Client: Which surface does this minibinder cover on the DUF4252 domain-containing protein from Psychroflexus?

Target: MKSFIIGLVALSTLLACDSNPSLQKYLVEKESNPEFISASLSMDLLIQNLDSLSLEEKESVQKIEKINVLALLKDKGEFTLEEERTALRTILNQTEYKSLINFNGADREAKFLYSGNEGDIQEIVFFGYDVKMGMLLLRMRGSNIEPNDIFKITQMGDQLNLGAISGFEGLMEDSMQ

Starting binder: NSSLDGLSPSEQKEAVKKLSKMIMDFYVFAYDQFKDALENGNPLFEFSSELGRKFAKFFVKNSPGIVEKWKAQ

Predicted starting complex, target first:
Amino acid sequence: MKSFIIGLVALSTLLACDSNPSLQKYLVEKESNPEFISASLSMDLLIQNLDSLSLEEKESVQKIEKINVLALLKDKGEFTLEEERTALRTILNQTEYKSLINFNGADREAKFLYSGNEGDIQEIVFFGYDVKMGMLLLRMRGSNIEPNDIFKITQMGDQLNLGAISGFEGLMEDSMQ
Amino acid sequence: NSSLDGLSPSEQKEAVKKLSKMIMDFYVFAYDQFKDALENGNPLFEFSSELGRKFAKFFVKNSPGIVEKWKAQ
Repeated sequence: MKSFIIGLVALSTLLACDSNPSLQKYLVEKESNPEFISASLSMDLLIQNLDSLSLEEKESVQKIEKINVLALLKDKGEFTLEEERTALRTILNQTEYKSLINFNGADREAKFLYSGNEGDIQEIVFFGYDVKMGMLLLRMRGSNIEPNDIFKITQMGDQLNLGAISGFEGLMEDSMQ
Repeated sequence: NSSLDGLSPSEQKEAVKKLSKMIMDFYVFAYDQFKDALENGNPLFEFSSELGRKFAKFFVKNSPGIVEKWKAQ
């Protein structure tokens, strides 16, 4: 019996789940929190006119499998914003994320990161924080993403259906009346 | 899968409006900071790799139309 118990303890330490925070776990956890605005979208919903894309543009877009949006507005996160900023910094400082751009101010922060390798990017992440606005997390997940795919997607800004994510077209129309 | 699914249509519209404003405000912030960092340098701003610098240049080149439309709101 004592040897079996020792074996169970040793096995449980080997089977102890990695308690390291993950971005996927964070996103799933926050989906049920009413203080956050969250959405999970496919790239097909963001493209206004797929037929207007070149073959090369379509190939880049098709590498993106999922887009996650998570926001904590200042008025909802008045007491939790700094805690959530710290939690995301801990996640995004892990070695699986490679930095592209860092803006590190006290009242404002912006980070662009990716996971994987430059020839095989799996995630592209934007984290924005502003003491007046709140915080925003965008994650694009896919497979076999290369830097040129990111550049092509960035160039397609005018072709994106922001209305699918944000109602941007509706807001523009309302404000023009 | 979205926190919006449990809201009424009017609450969904309001949440989407707030989210789109935040996205566009961060977009404009990123544009202004990337442009300033590329032209003048910025001690708070770090291009962590040559890829990051290329991304910033591409972003600044392709964003003026969107940024100007949003600022004109």

Consultant: It lays two helices over a largely hydrophobic sheet and neighbouring helical surface, and pairs a short strand with the sheet's edge. All structures and binding effects here come from computation, not measurement.

Client: What does the first round, p.Ile23Val/p.Phe45Asn/p.Phe55Arg, do?

Consultant: It is predicted to bind far worse than the start. The original side chains touch target Leu136, Ile101, Phe103, Phe112 and Ile150. Polar replacements probably suit that greasy surface poorly, but the variant cannot be placed reliably, so its contacts are unknown.

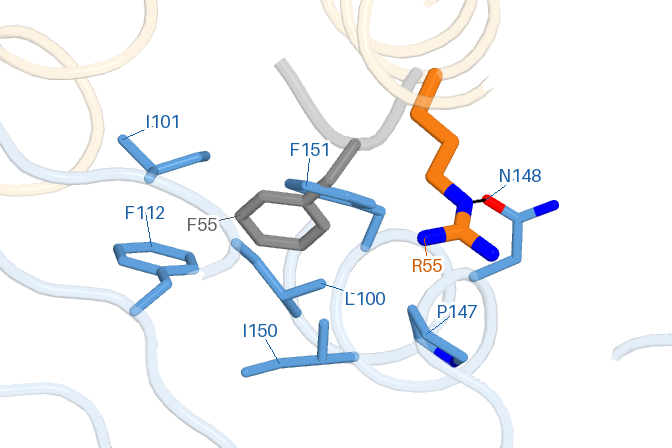
p.Phe55Arg, old side chain gray and new orange, with target Ile101, Phe112 and Ile150 in blue. The close-ups each come from a single predicted structure, whose polar contacts are dashed; some don't hold up in repeat predictions, and the text doesn't count them.

Client: And p.Glu46Asn/p.Phe55Tyr?

Consultant: Predicted binding is about the same, so the start remains the running best. Binder position 46 bonds to target Asn102 through its backbone, which asparagine preserves. Tyr55 finds other nonpolar partners in target Leu100, Ile124 and Pro147.

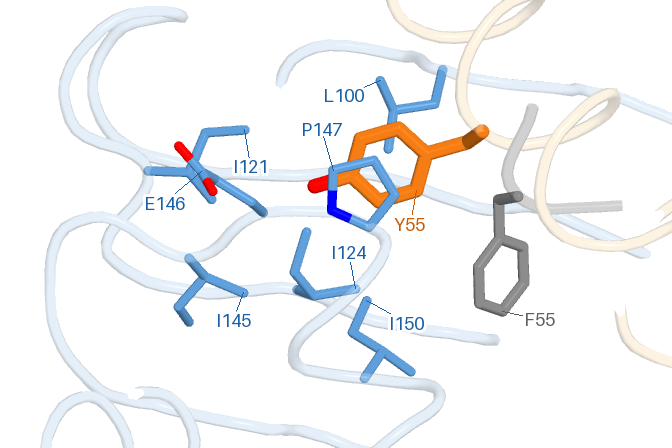
p.Phe55Tyr beside target Leu100, Ile124 and Pro147.

Client: What about p.Ser2Val/p.Phe47Tyr?

Consultant: This pair is predicted to bind worse. Val2 still touches target Ala39, and either ring at 47 only grazes the target. The cost may lie in binder Ser3 losing hydrogen bonds to target Ser38.

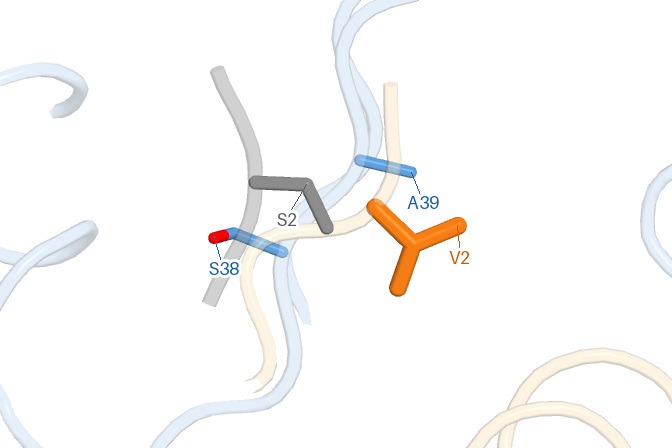
p.Ser2Val beside target Ser38 and Ala39.

Client: How does p.Ser48His/p.Phe58Glu fare?

Consultant: It is predicted to bind better and becomes the running best. His48 keeps hydrogen bonds to target Ser99 and Leu100, while Glu58 retains target Phe151 and trades Gln155 for Pro147. The binder shifts, bringing its Asp25 into a salt bridge with target Arg108 and its Phe47 onto target Ile101. That reseating may help, but neither substitution can be credited alone.

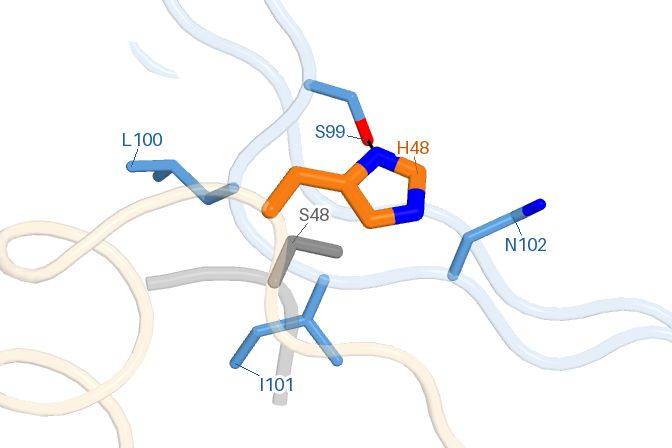
p.Ser48His along target Ser99 to Asn102.

Client: With those carried forward, what does p.Phe26Val/p.Phe29Tyr do?

Consultant: The result is predicted to bind worse. Binder Phe26 spreads across target Arg108, Phe126, Gly128, Tyr129, Met133 and Leu136, whereas valine reaches only Phe126 and Leu136, probably underfilling the patch. Tyr29 also loses target Phe103.

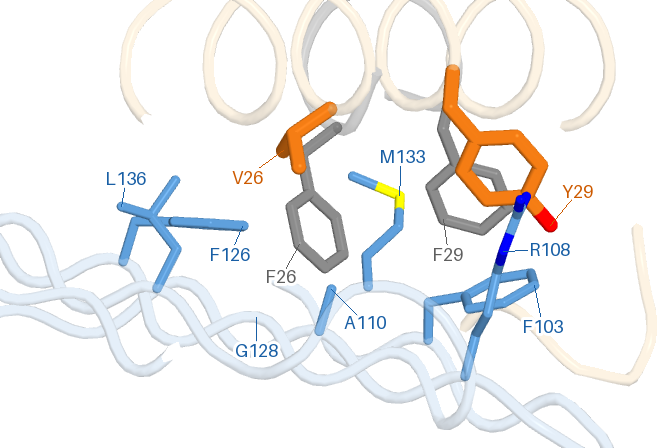
p.Phe26Val/p.Phe29Tyr with target Phe103, Arg108, Phe126 and Leu136.

Client: And p.Asn1Phe/p.Phe29Lys?

Consultant: Against the running best, it is predicted to bind worse. Phe1 gives up a backbone bond to target Ser40. Lys29 leaves target Phe103 and pairs with Asp130, but sits near the target's positive Arg108, where repulsion may offset that gain.

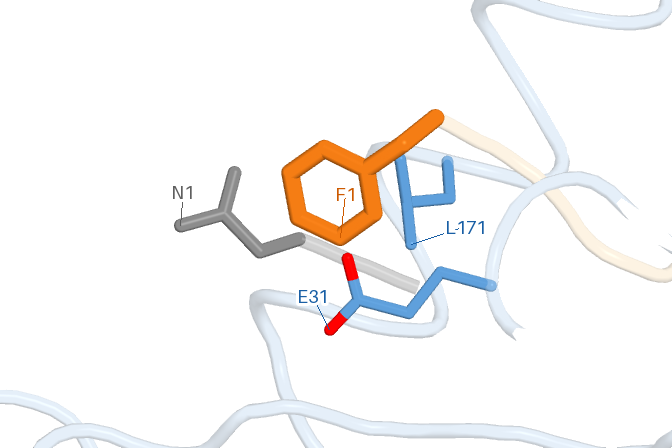
p.Asn1Phe with target Glu31 and Leu171, the old binder overlaid on the new pose.

Client: What happens with p.Leu19Glu/p.Phe45Tyr?

Consultant: That design is predicted to bind far worse. Binder Leu19 rests on target Ile37 and Val69; glutamate loses Val69 and probably pays for putting charge on a nonpolar patch. Tyr45 keeps target Phe103 but loses Ile101.

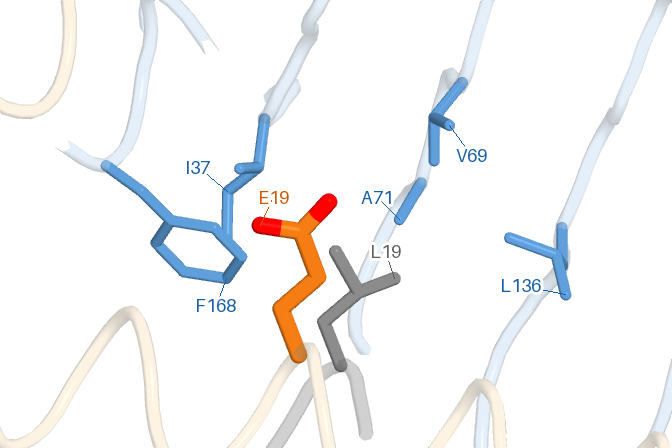
p.Leu19Glu near target Ile37 and Val69.

Client: How about p.Ser10Glu/p.Phe29Met/p.Gln33Glu?

Consultant: The prediction is essentially unchanged, so none is kept. Binder position 10 has no lasting contact either way. Met29 exchanges target Phe103 for Ala110 and Met133, while Glu33 settles against target Phe103 and forms a salt bridge with Arg108. Binder Lys18 loses its bridge to target Asp75, so gains and losses may cancel.

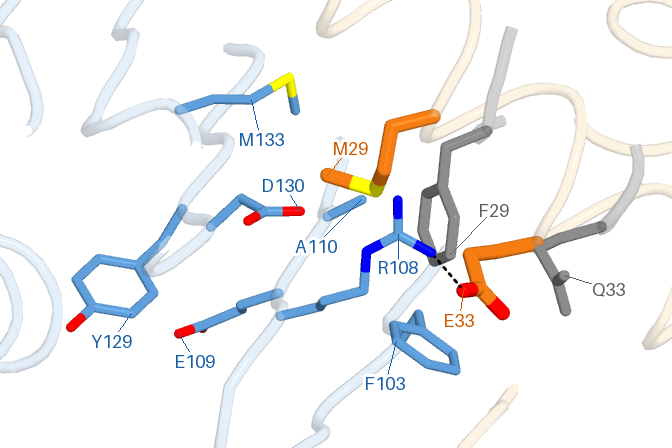
p.Phe29Met/p.Gln33Glu around target Phe103, Arg108 and Met133.

Client: What comes of p.Ser3Ala/p.Glu46Arg?

Consultant: It is predicted to bind worse. Binder Ser3 hydrogen-bonds to the backbone of target Phe36 and Ser38; alanine, lacking the hydroxyl, merely touches target Pro34. Arg46 preserves its backbone bond, making the serine's loss the likelier cause.

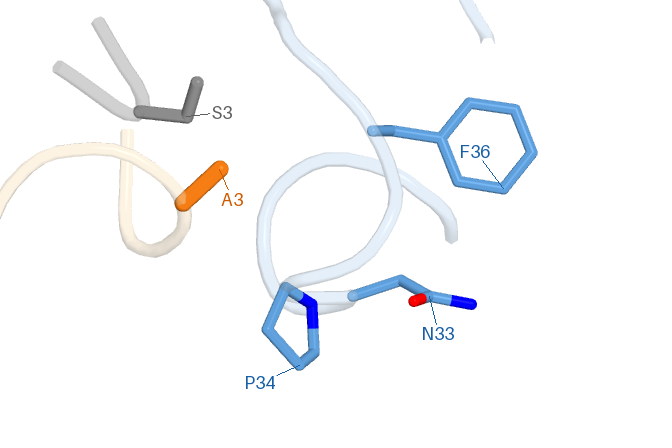
p.Ser3Ala near target Pro34 and Phe36, the old binder overlaid on the new pose.

Client: And p.Phe34Trp/p.Phe55Ile?

Consultant: With these, the design is predicted to bind worse. Both binder phenylalanines touch target Ile101 and Phe112. Trp34 loses the latter, Ile55 loses the former, and the binder shifts, suggesting that shape matters here as well as hydrophobicity.

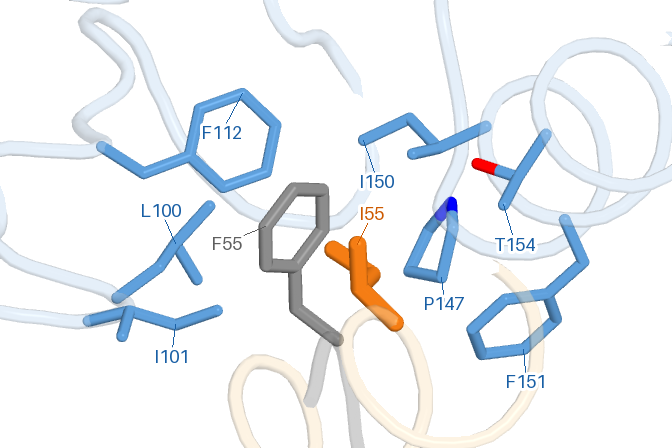
p.Phe55Ile among target Ile101, Phe112 and Phe151.

Client: What does p.Phe26Met/p.Leu51His give?

Consultant: A design that is predicted to bind far worse. Met26 covers much of the ring's old patch. Binder Leu51 touches target Leu100, Tyr114, Glu118 and Pro147, but histidine keeps only Glu118. Its new hydrogen bond there may not repay the lost packing.

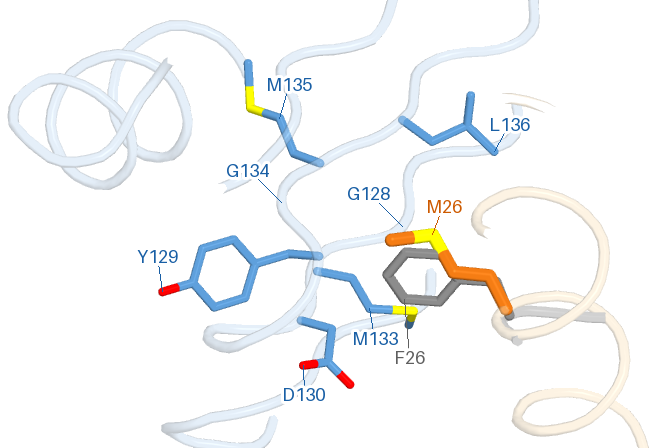
p.Phe26Met against target Gly128, Met133 and Leu136.

Client: How does p.Asn1Tyr/p.Met22Trp compare?

Consultant: It too is predicted to bind far worse. Tyr1 loses the backbone bond to target Ser40, and Trp22 trades target Leu73 for Met135. The bulky ring may fit less easily than flexible methionine.

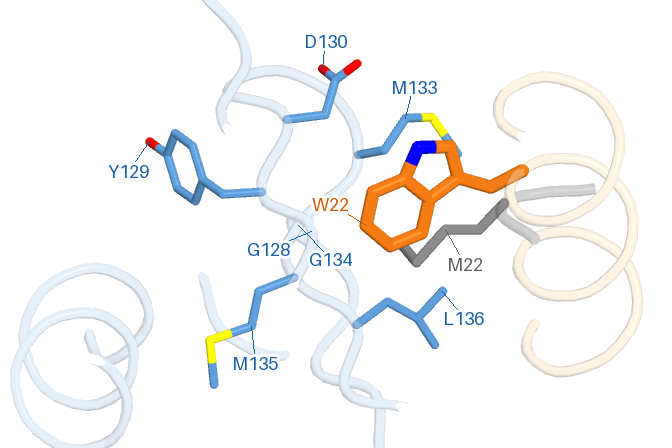
p.Met22Trp beside target Met133 to Leu136.

Client: What about p.Leu4Asn/p.Lys18Val/p.Phe29Tyr?

Consultant: This combination is predicted to bind far worse. Asn4 gains a hydrogen bond to target Ser38, and Tyr29 keeps target Phe103 and Arg108. Val18 still touches target Leu73 but cannot pair with Asp75. That bridge also disappears in round eight without a net penalty, so the contacts leave this drop largely unexplained.

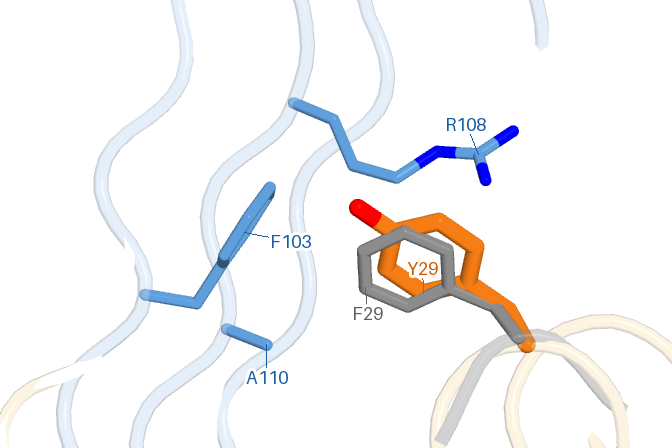
p.Phe29Tyr with target Phe103, Arg108 and Ala110.

Client: And p.Phe29Met/p.Leu44Glu/p.Phe45Val?

Consultant: It is predicted to bind better, and all three join the running best. Met29 retains target Phe103 and Arg108. Glu44 keeps target Phe103 and adds a backbone bond to Asn104, while Val45 keeps Phe103 but releases Ile101. Improved strand pairing may help, though that bond also appears in losing designs. Binder Asp25 loses its bridge to target Arg108, which therefore seems dispensable.

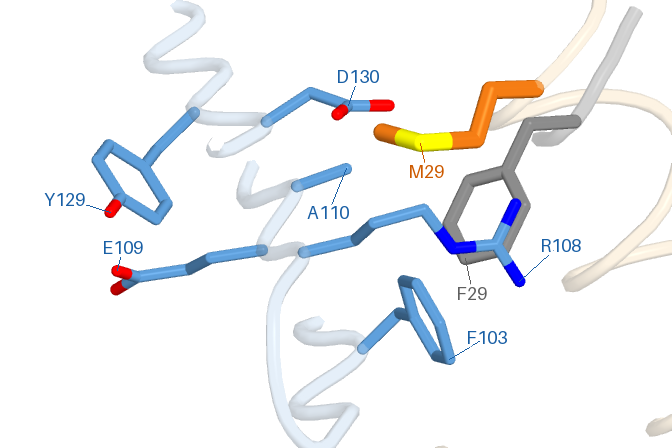
p.Phe29Met near target Phe103, Arg108 and Asp130.

Client: From there, what does p.Met22Tyr/p.Glu46Gly do?

Consultant: The variant is predicted to bind worse. Tyr22 adds hydrogen bonds to the backbone of target Leu72 and Met133, yet binder Asn1 and Ser3 lose bonds to the target. Gly46 still pairs with target Asn102, although its flexibility may loosen the strand.

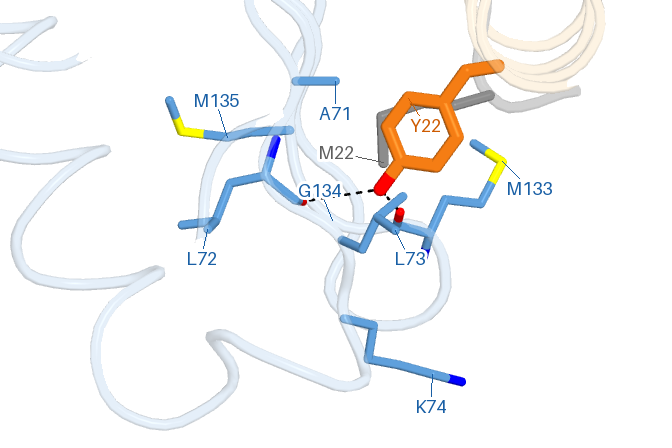
p.Met22Tyr beside target Leu72, Leu73 and Met133.

Client: Which design is best overall?

Consultant: The one carrying p.Phe29Met/p.Leu44Glu/p.Phe45Val/p.Ser48His/p.Phe58Glu. It is predicted to bind far better than the start, with a confidently modelled interface.

Its sequence: NSSLDGLSPSEQKEAVKKLSKMIMDFYVMAYDQFKDALENGNPEVEFHSELGRKFAKEFVKNSPGIVEKWKAQ

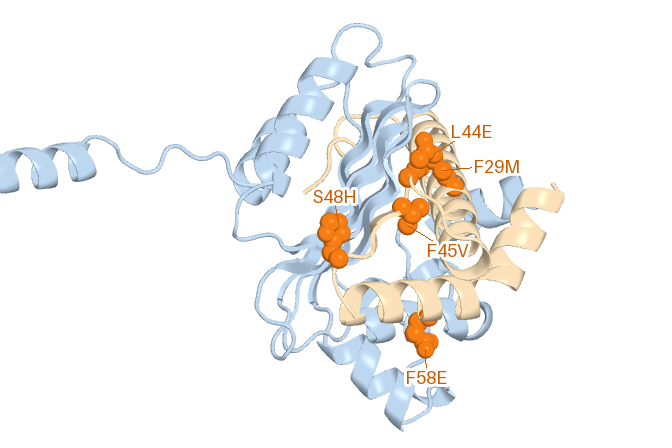
The final complex, target pale blue and binder pale orange, with substituted side chains as orange spheres.

Client: So what does this target want from a binder?

Consultant: The predictions favor a fitted hydrophobic core: binder Leu19 on target Ile37 and Val69, flexible Met22 on target Leu73, Phe26 across the patch around target Gly128, Phe34 and Phe55 on target Ile101 and Phe112, and Leu51 on target Leu100 and Pro147. Tyrosine appears tolerable at 55.

Around that core, they favor hydrogen bonds from binder Asn1 and Ser3, and backbone pairing through positions 44, 46 and 48, where polar side chains are acceptable. His48 with Glu58, and Met29 with Glu44 and Val45, are supported as sets.

Because substitutions come in groups, individual blame remains inference. Still, the predictions argue against charged or strongly polar groups at binder positions 19, 51 and 55, rings at 1 and 22, a smaller residue at 26, tyrosine or lysine at 29, and tryptophan at 34.